# Tracing substitutions in a nanobody against a capsid cement protein

The surface covered by the nanobody lay across strands and loops of a capsid cement protein from Desulfovibrionaceae. It combined a hydrophobic patch, exposed backbone available for hydrogen bonding, and a few charged side chains.

Target sequence: MPYYESSRVTLIAAETIARASFVKLEADGLKVCGAADTPIGFTELGAQDAGEHVCVRLINSQGTFEARSTGSIATGSLVMLAEGGAVAPHSDGALAVGIALSPADNGDFLQIVPIFDRSAAAGA

Starting nanobody: QLQLVESGGGLVQAGGSMRLSCAASRNDYLFYMGWHRQAPGKQRELVAKILFDGPSYADSVKGRFTISRDNTKNTVYLQMNSLKVEDTAVYYCAAVDAGTRSLYWGQGTQVTVSS

Predicted structure:
Amino acid sequence: MPYYESSRVTLIAAETIARASFVKLEADGLKVCGAADTPIGFTELGAQDAGEHVCVRLINSQGTFEARSTGSIATGSLVMLAEGGAVAPHSDGALAVGIALSPADNGDFLQIVPIFDRSAAAGA
Amino acid sequence: QLQLVESGGGLVQAGGSMRLSCAASRNDYLFYMGWHRQAPGKQRELVAKILFDGPSYADSVKGRFTISRDNTKNTVYLQMNSLKVEDTAVYYCAAVDAGTRSLYWGQGTQVTVSS
């Protein structure tokens, strides 16, 4: 492909969404992902209130995402979803959502490459 | 669809050595290849990986395990020396295809270290 178009959409927030969050879309609007959710995408700026328009980078978009960590993550490790739209070190056969490009401790921000885990859950 | 096939697992005495292999079923371009392991009742953990910055290792295996890659065969190896009972686990190969950014896992190979 000689070029890419950005995979972005504008959607309406159904709730407050912290910046740098993985998000899902439900019937009443955009919501932050929990650990068991399947994200539609990622929002860099979030939303302060329900009803706000939010620019969402779809999960298949090019480039990296700046995510928030809920644990100690090393460069090059796999990450999974955590509560609050954040990421955690990958474990327990959960679906991986990215590869860390920078290290992070709990509460830090990090760059991730989003990935699509094609496996069945391990240990199921 | 990419398939990863692990081989080389089995039973070994503590202090011994074992080499695991993971071959990709297609000639895809892989930008992440690594080994993870899961002991019974434990979380799956990263053991070793190769990414753009070269090989890296979990602290628990540094100095004992060596990961290497044969790019002409799309195969990654894990040389495990000075094995301990604590290394007993199912070892999974993982790889990410650069084109689709899809992560694939192998079916796992059992490594059992007896005292």
């Amino acid at each position: 492909m000689p070029y890419y178009e950005s995979s972005r959409v504008t959607l309406i927030a159904a709730e407050t969404i912290a910046r740098a969050s993985f998000v899902k879309l439900e019937a009443d609007g955009l919501k932050v992902c929990g650990a068991a959710d399947t994200p539609i995408g990622f929002t860099e700026l979030g939303a302060q209130d329900a009803g706000e328009h939010v620019c969402v980078r779809l999960i298949n978009s090019q480039g990296t995402f700046e995510a928030r960590s809920t644990g100690s993550i090393a460069t090059g490790s796999l990450v999974m979803l955590a509560e609050g739209g954040a990421v955690a070190p990958h474990s327990d056969g959960a679906l991986a959502v990215g590869i860390a490009l920078s290290p992070a401790d709990n509460g830090d921000f990090l760059q991730i490459v989003p990935i699509f885990d094609r496996s069945a859950a391990a240990g199921a | 669809q990419l398939q990863l096939v692990e081989s080389g697992g089995g039973l070994v005495q503590a202090g011994g050595s074992m080499r695991l292999s993971c071959a990709a079923s297609r000639n895809d371009y892989l930008f992440y290849m690594g080994w993870h392991r899961q002991a019974p009742g434990k979380q799956r953990e990263l053991v070793a990986k190769i990414l753009f910055d070269g090989p890296s290792y979990a602290d628990s295996v540094k100095g004992r395990f060596t990961i290497s890659r044969d790019n002409t065969k799309n195969t990654v190896y894990l040389q495990m020396n000075s094995l301990k009972v604590e290394d007993t686990a199912v070892y999974y190969c993982a790889a990410v295809d650069a084109g689709t950014r899809s992560l694939y896992w192998g079916q796992g190979t059992q490594v059992t270290v007896s005292s």

All structures and binding changes described here were predicted by computation, and none was observed in an experiment. Residues are numbered sequentially along each chain, not by an antibody scheme.

At the start, the binder's CDR3 paired backbone to backbone with target Phe116 and Arg118. CDR1 rested on target Ile99, CDR2 reached Thr75, Gly76 and Leu101, and the framework met Leu78 and nearby loops.

## 1. K49R

As far as predicted binding went, K49R was highly beneficial. In CDR2, Lys49 had hydrogen-bonded to the backbone of target Thr75 and lain against Gly76, and arginine did the same. Elsewhere, binder Gln38 gained a hydrogen bond to target Asp92, and it and binder Arg44 replaced Gln43 in packing there. Arginine's broad guanidinium group may suit exposed backbone better, although the local contacts did not explain so large a gain. This design became the current lead.

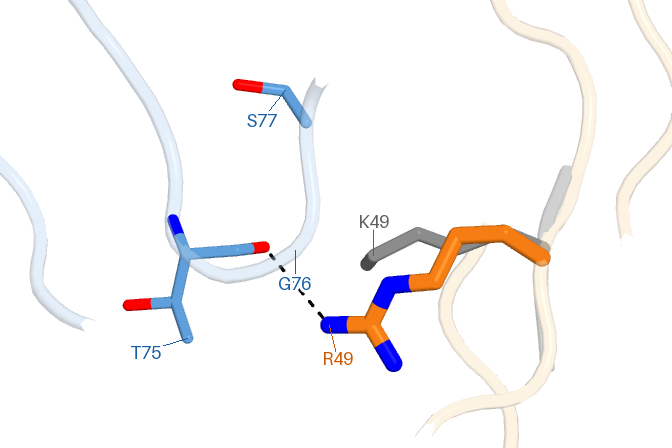
K49R beside target Thr75, Gly76 and Ser77, with the old side chain gray, the new one orange and target residues blue. Here and below, any dashes link polar atoms that lie close in one sampled model; the description keeps to bonds found in a majority of the models.

## 2. R49S and V96M

The R49S/V96M design seemed, in the model, to bind far less strongly than the current lead. It could not be placed reliably on the target. Serine was probably too short to reach target Thr75, while methionine may have crowded the spot where CDR3 Val96 had met target Ile99 and Ile115. Either could have been responsible.

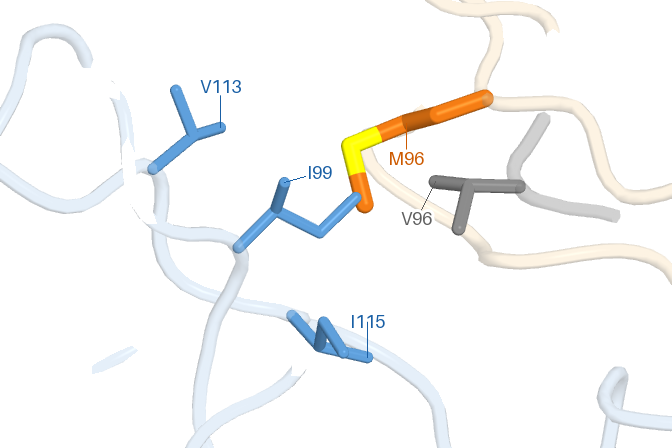
V96M with target Ile99, Val113 and Ile115.

## 3. Y104D

What Y104D did was reduce predicted binding. Tyr104 in CDR3 had rested against target Arg118, and aspartate formed a salt bridge with it instead, while binder Gln38 lost its packing on target Asp92. An aromatic ring offers arginine a broad surface, which may have been worth more than a charge pair competing with water.

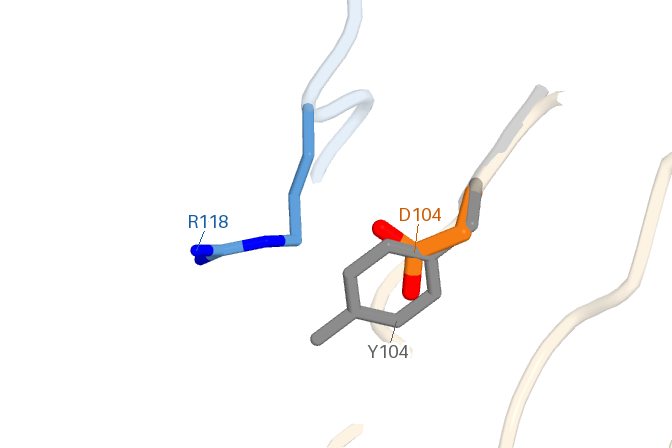
Y104D next to target Arg118.

## 4. R49Y and R101Q

Built from the current lead, the R49Y/R101Q design was predicted to be much the weaker binder, and no dependable pose emerged. Arg101 in CDR3 had hydrogen-bonded to the backbone of target Asn60, Ser61 and Pro114, a network that shorter, neutral glutamine would struggle to span. Tyrosine may also have broken the link from binder position 49 to target Thr75, so the blame could not be divided.

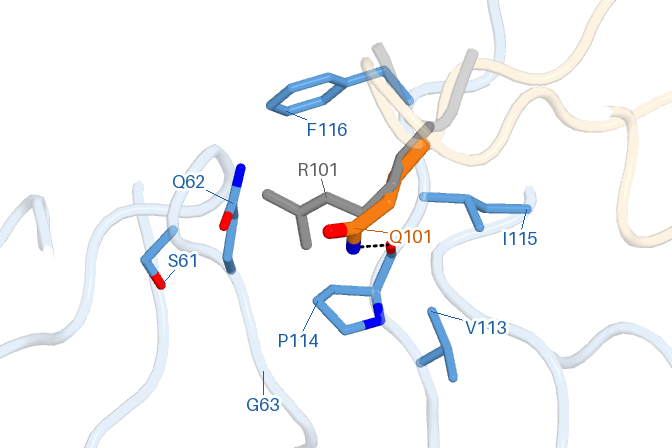
R101Q among target residues including Ser61, Pro114 and Phe116.

## 5. R101S

With R101S alone, modelled engagement of the target waned sharply, leaving the complex without a clear arrangement. Besides donating hydrogen bonds, binder Arg101 had lain along target Ile115 and Phe116. Serine could in principle keep the main-chain pairing with Phe116, so the loss pointed to the reach and hydrogen-bonding capacity of the arginine side chain.

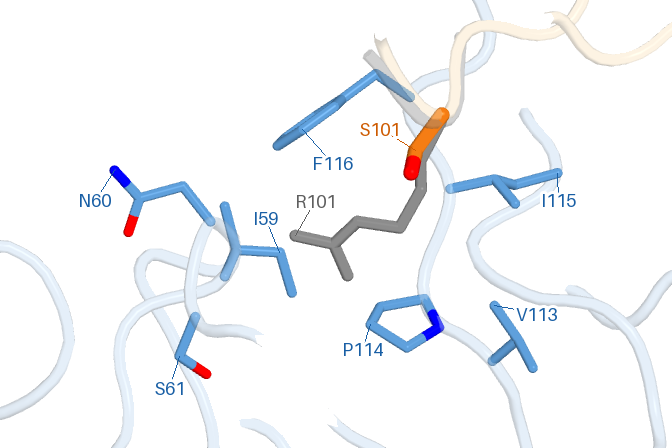
R101S near target Asn60, Ser61, Pro114, Ile115 and Phe116.

## 6. A98L

In terms of predicted binding, A98L was a large step backward from the current lead. Ala98 in CDR3 had made no lasting contact with the target, and the leucine design had no trustworthy pose, so contacts offered no explanation. The larger side chain may have disturbed the loop's shape.

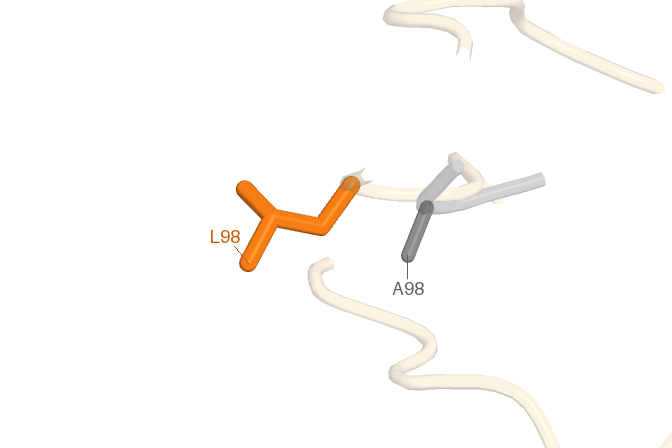
A98L, with no target residue close enough to draw.

## 7. R49H and L103H

For binding the target, R49H with L103H was predicted to be strongly detrimental, and the binder's placement was uncertain. Leu103 in CDR3 had sat against target Ile115 and Asp117 while its backbone paired with Phe116 and Arg118. A polar ring may have fitted poorly there, or histidine at binder position 49 may have fallen short of target Thr75.

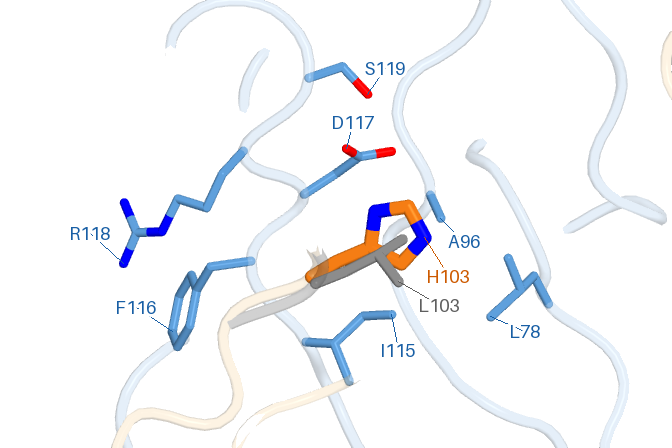
L103H, laid onto the earlier design's pose, near target Leu78, Ile115 and Asp117.

## 8. R101S and Y104N

It appeared from the prediction that the R101S/Y104N design bound far more weakly than the current lead. No convincing complex was found. Both the hydrogen-bonding side chain of binder Arg101 and the ring that had met target Arg118 were gone. Since R101S had been very damaging alone, this design said little about asparagine.

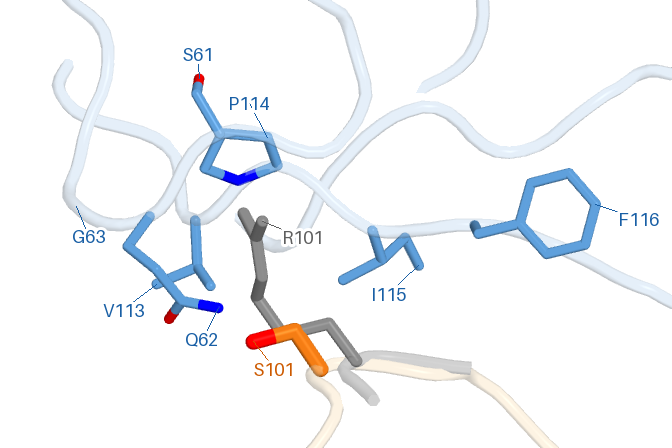
R101S with target Ser61, Gly63, Pro114 and Phe116 among its neighbours.

## 9. S102I and L103K

The effect of S102I with L103K was to cut predicted binding severely, with no reliable pose to inspect. Isoleucine lacked the hydroxyl of CDR3 Ser102, which had hydrogen-bonded to target Arg118. Lysine put a charge where leucine had met hydrophobic target Ile115. Burying that charge was a plausible cost, but it was not tested separately.

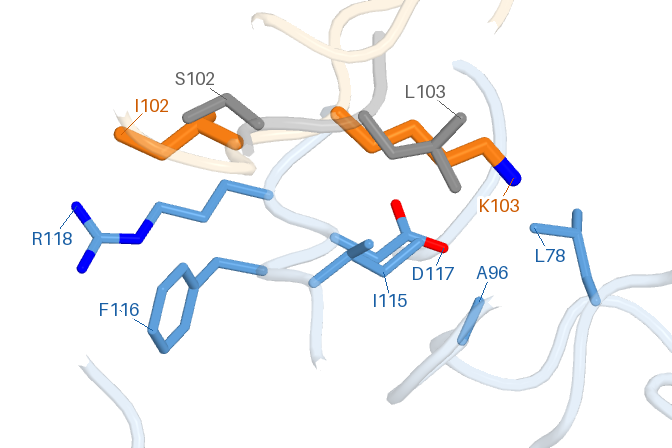
S102I and L103K along the target stretch from Ile115 to Arg118.

## 10. R49K and S102V

The R49K/S102V design, derived from the current lead, came out as by far the weaker predicted binder. Lys49 still touched target Gly76 but lost the hydrogen bond to Thr75. Val102 lay against target Phe116 and Arg118 without serine's hydrogen bond, and binder Tyr32 gained contact with target Leu78. The added packing apparently did not compensate, and the first design made the return to lysine a likely contributor.

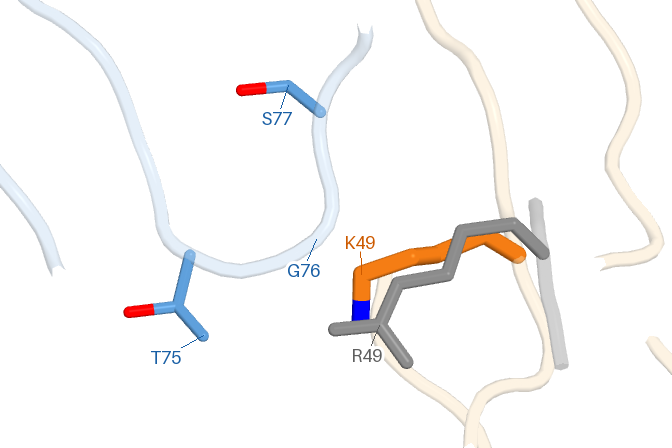
R49K beside target Thr75, Gly76 and Ser77.

## 11. F52M

Predicted engagement of the target by the F52M design waned. Phe52 in CDR2 had leaned on target Leu101, whereas methionine found no consistent partner. Binder Phe31 and Leu103 picked up contacts with target Val113 and Leu78, respectively, and binder Gln38 stopped packing against Asp92. A rigid ring probably held this hydrophobic contact better than a flexible chain.

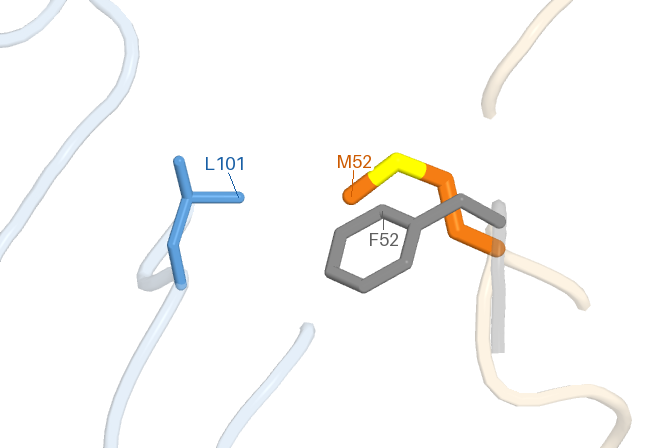
F52M near target Leu101.

## 12. Y32W and S102F

In computed binding, Y32W with S102F was an improvement over the current lead. In CDR1, Tyr32 had touched only target Ile99. Tryptophan kept that contact, extended to Leu78 and hydrogen-bonded to the Gly76 backbone, as suits a large ring carrying an NH donor. Phe102 gave up serine's hydrogen bond but covered target Phe116 as well as Arg118. Neither substitution could be credited alone, and both were carried forward in the new lead.

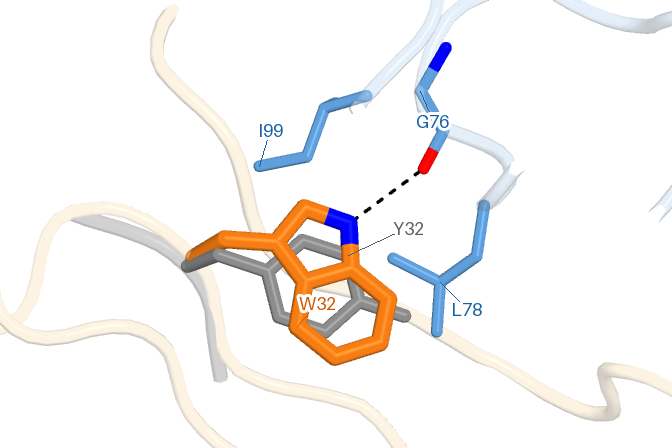
Y32W with target Gly76, Leu78 and Ile99.

## 13. R49K

As far as modelled binding was concerned, R49K on its own was highly detrimental. Lysine retained both the hydrogen bond to target Thr75 and the contact with Gly76. Further away, binder His36, Gln38 and Phe52 lost their packing on target Leu78, Asp92 and Leu101, respectively, although binder Trp105 gained Ser119. Arginine may therefore have helped to seat the whole nanobody.

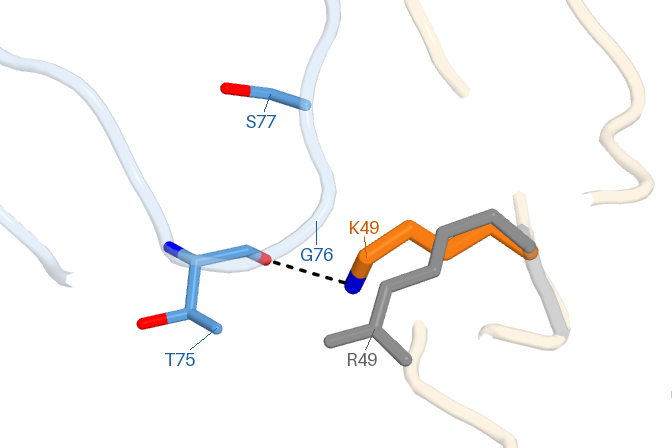
R49K facing the target segment from Thr75 to Ser77.

## 14. D28S

The D28S design seemed, by prediction, to bind about as strongly as the current lead. Neither aspartate nor serine at this CDR1 position made persistent contact with the target, which may be why removing the charge mattered little. The substitution was not kept.

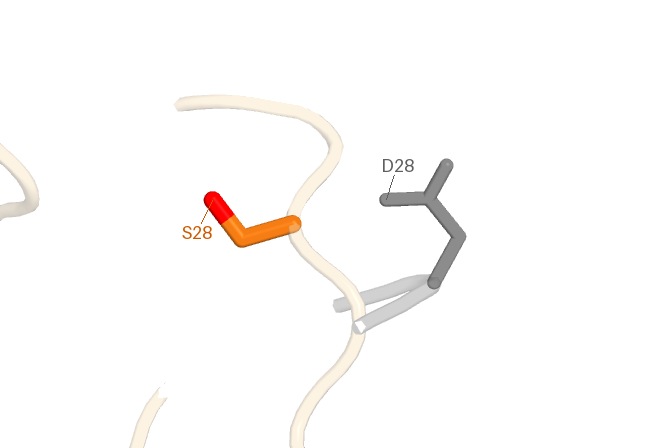
D28S, with the old binder laid onto the new pose and no target residue near enough to draw.

## 15. W32Y and V96I

What W32Y and V96I did together was greatly reduce predicted binding. Tyrosine kept target Ile99 but lost Leu78 and the Gly76 hydrogen bond, while Ile96 met target Ile99 and Ile115 just as valine had. Binder framework residues His36, Leu46 and Trp105 also lost packing contacts. This was consistent with a useful role for tryptophan, though isoleucine's extra bulk may have contributed.

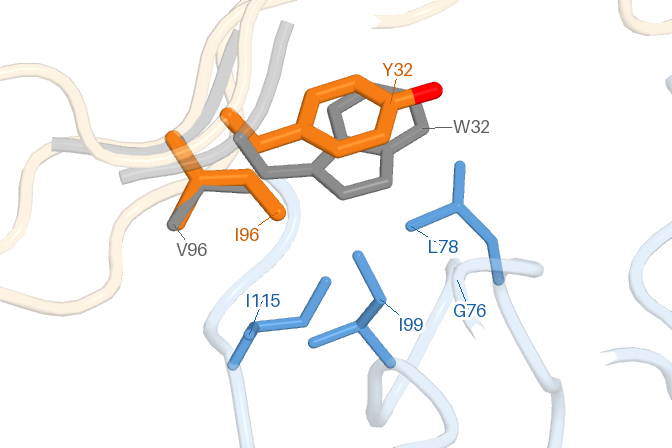
W32Y and V96I with target Gly76, Leu78, Ile99 and Ile115.

## 16. L51V and L103V

Made from the current lead, the L51V/L103V design was computed to be a far weaker binder. Leu51 in CDR2 had only grazed target Gly76, Ile99 and Ala100, and valine made no regular contact. Val103 lay against target Ile115, Phe116 and Asp117 but lost the backbone hydrogen bond to Arg118. Branching close to the main chain may have shifted that pairing, although the two substitutions were not separated.

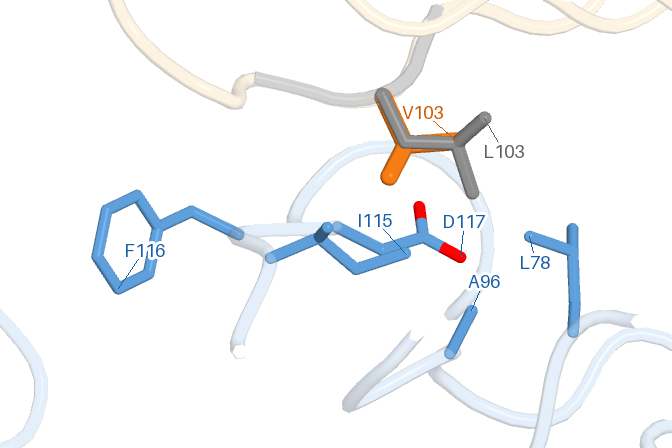
L103V near target Leu78, Ile115, Phe116 and Asp117.

## 17. Y29D and L30F

With Y29D and L30F, predicted engagement of the target intensified. Neither CDR1 position touched the target steadily before or after, so contacts did not account for the gain. An indirect effect on neighbouring binder Phe31 and Trp32 was possible. Both substitutions passed into the current lead.

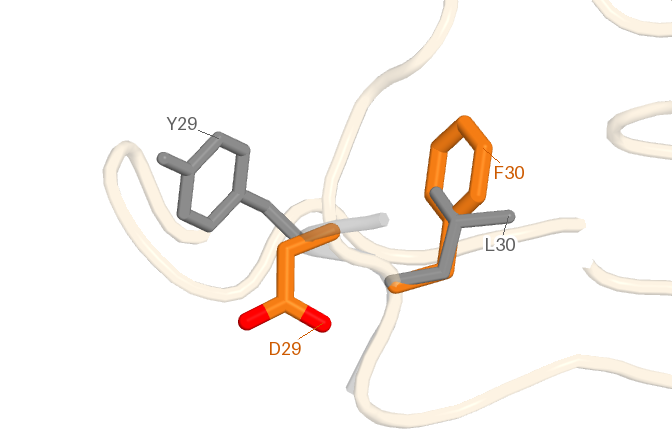
Y29D and L30F, with no target residue close enough to show.

## 18. F102D

In terms of predicted binding, F102D was neither a gain nor a loss relative to the current lead. Aspartate gave up the ring's contact with target Phe116 but stayed against Arg118 and formed a salt bridge with it. The two kinds of interaction appeared roughly to balance, and Phe102 was retained.

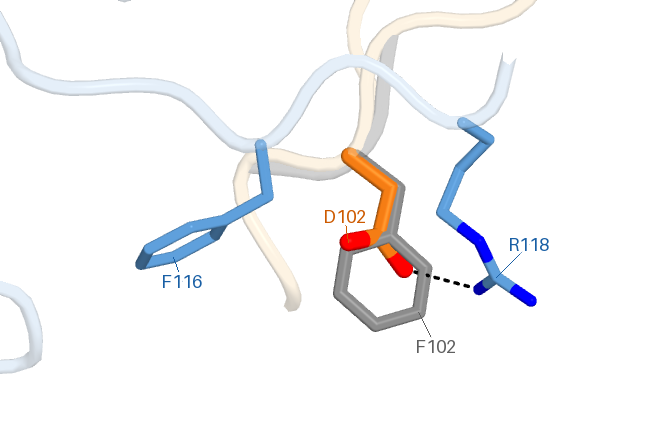
F102D beside target Phe116 and Arg118.

## What this target wants from a binder

The best design overall was design 17, which carried Y29D, L30F, Y32W, K49R and S102F. It was predicted to bind far better than the starting nanobody, with a confidently modelled interface.

Final nanobody: QLQLVESGGGLVQAGGSMRLSCAASRNDDFFWMGWHRQAPGKQRELVARILFDGPSYADSVKGRFTISRDNTKNTVYLQMNSLKVEDTAVYYCAAVDAGTRFLYWGQGTQVTVSS

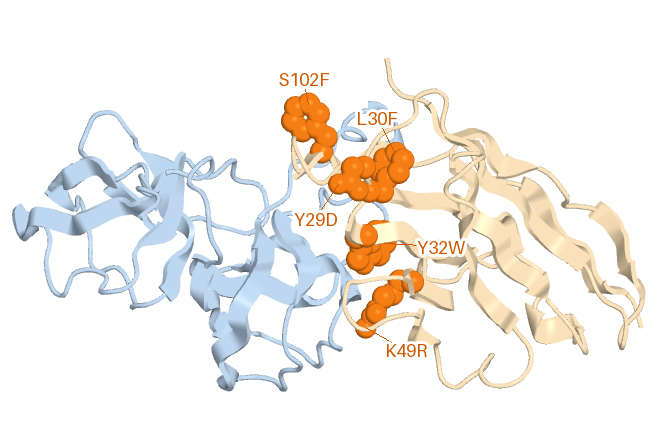
The whole final complex, with the target pale blue, the binder pale orange and side chains that differ from the start as orange spheres.

The predictions favored two binder arginines directed at exposed target backbone: Arg49 at Thr75, and Arg101 at Asn60, Ser61 and Pro114. Single substitutions supported both, and even lysine was a poor replacement at position 49.

They also favored keeping CDR3 paired with the backbone of target Phe116 and Arg118, with binder Val96 and Leu103 against target Ile115, although those two were changed only alongside other positions. Aromatic side chains suited the surrounding surface: binder Phe52 on target Leu101, Tyr104 on Arg118 and, on the evidence of paired substitutions, Trp32 across Leu78 and Ile99. Binder Phe31 and framework residues such as Trp105 completed the interface but were never varied.

Binder position 102 accepted either phenylalanine or aspartate, whereas aspartate at 104 lowered predicted binding despite a salt bridge to the same target arginine. The predictions thus argued against trading a ring for a charge at 104, as well as against shortening either arginine, using methionine at 52 or enlarging Ala98 to leucine. Away from direct contact, they preferred Asp29 and Phe30 as a pair, a reminder that residues outside the interface can also shift predicted binding.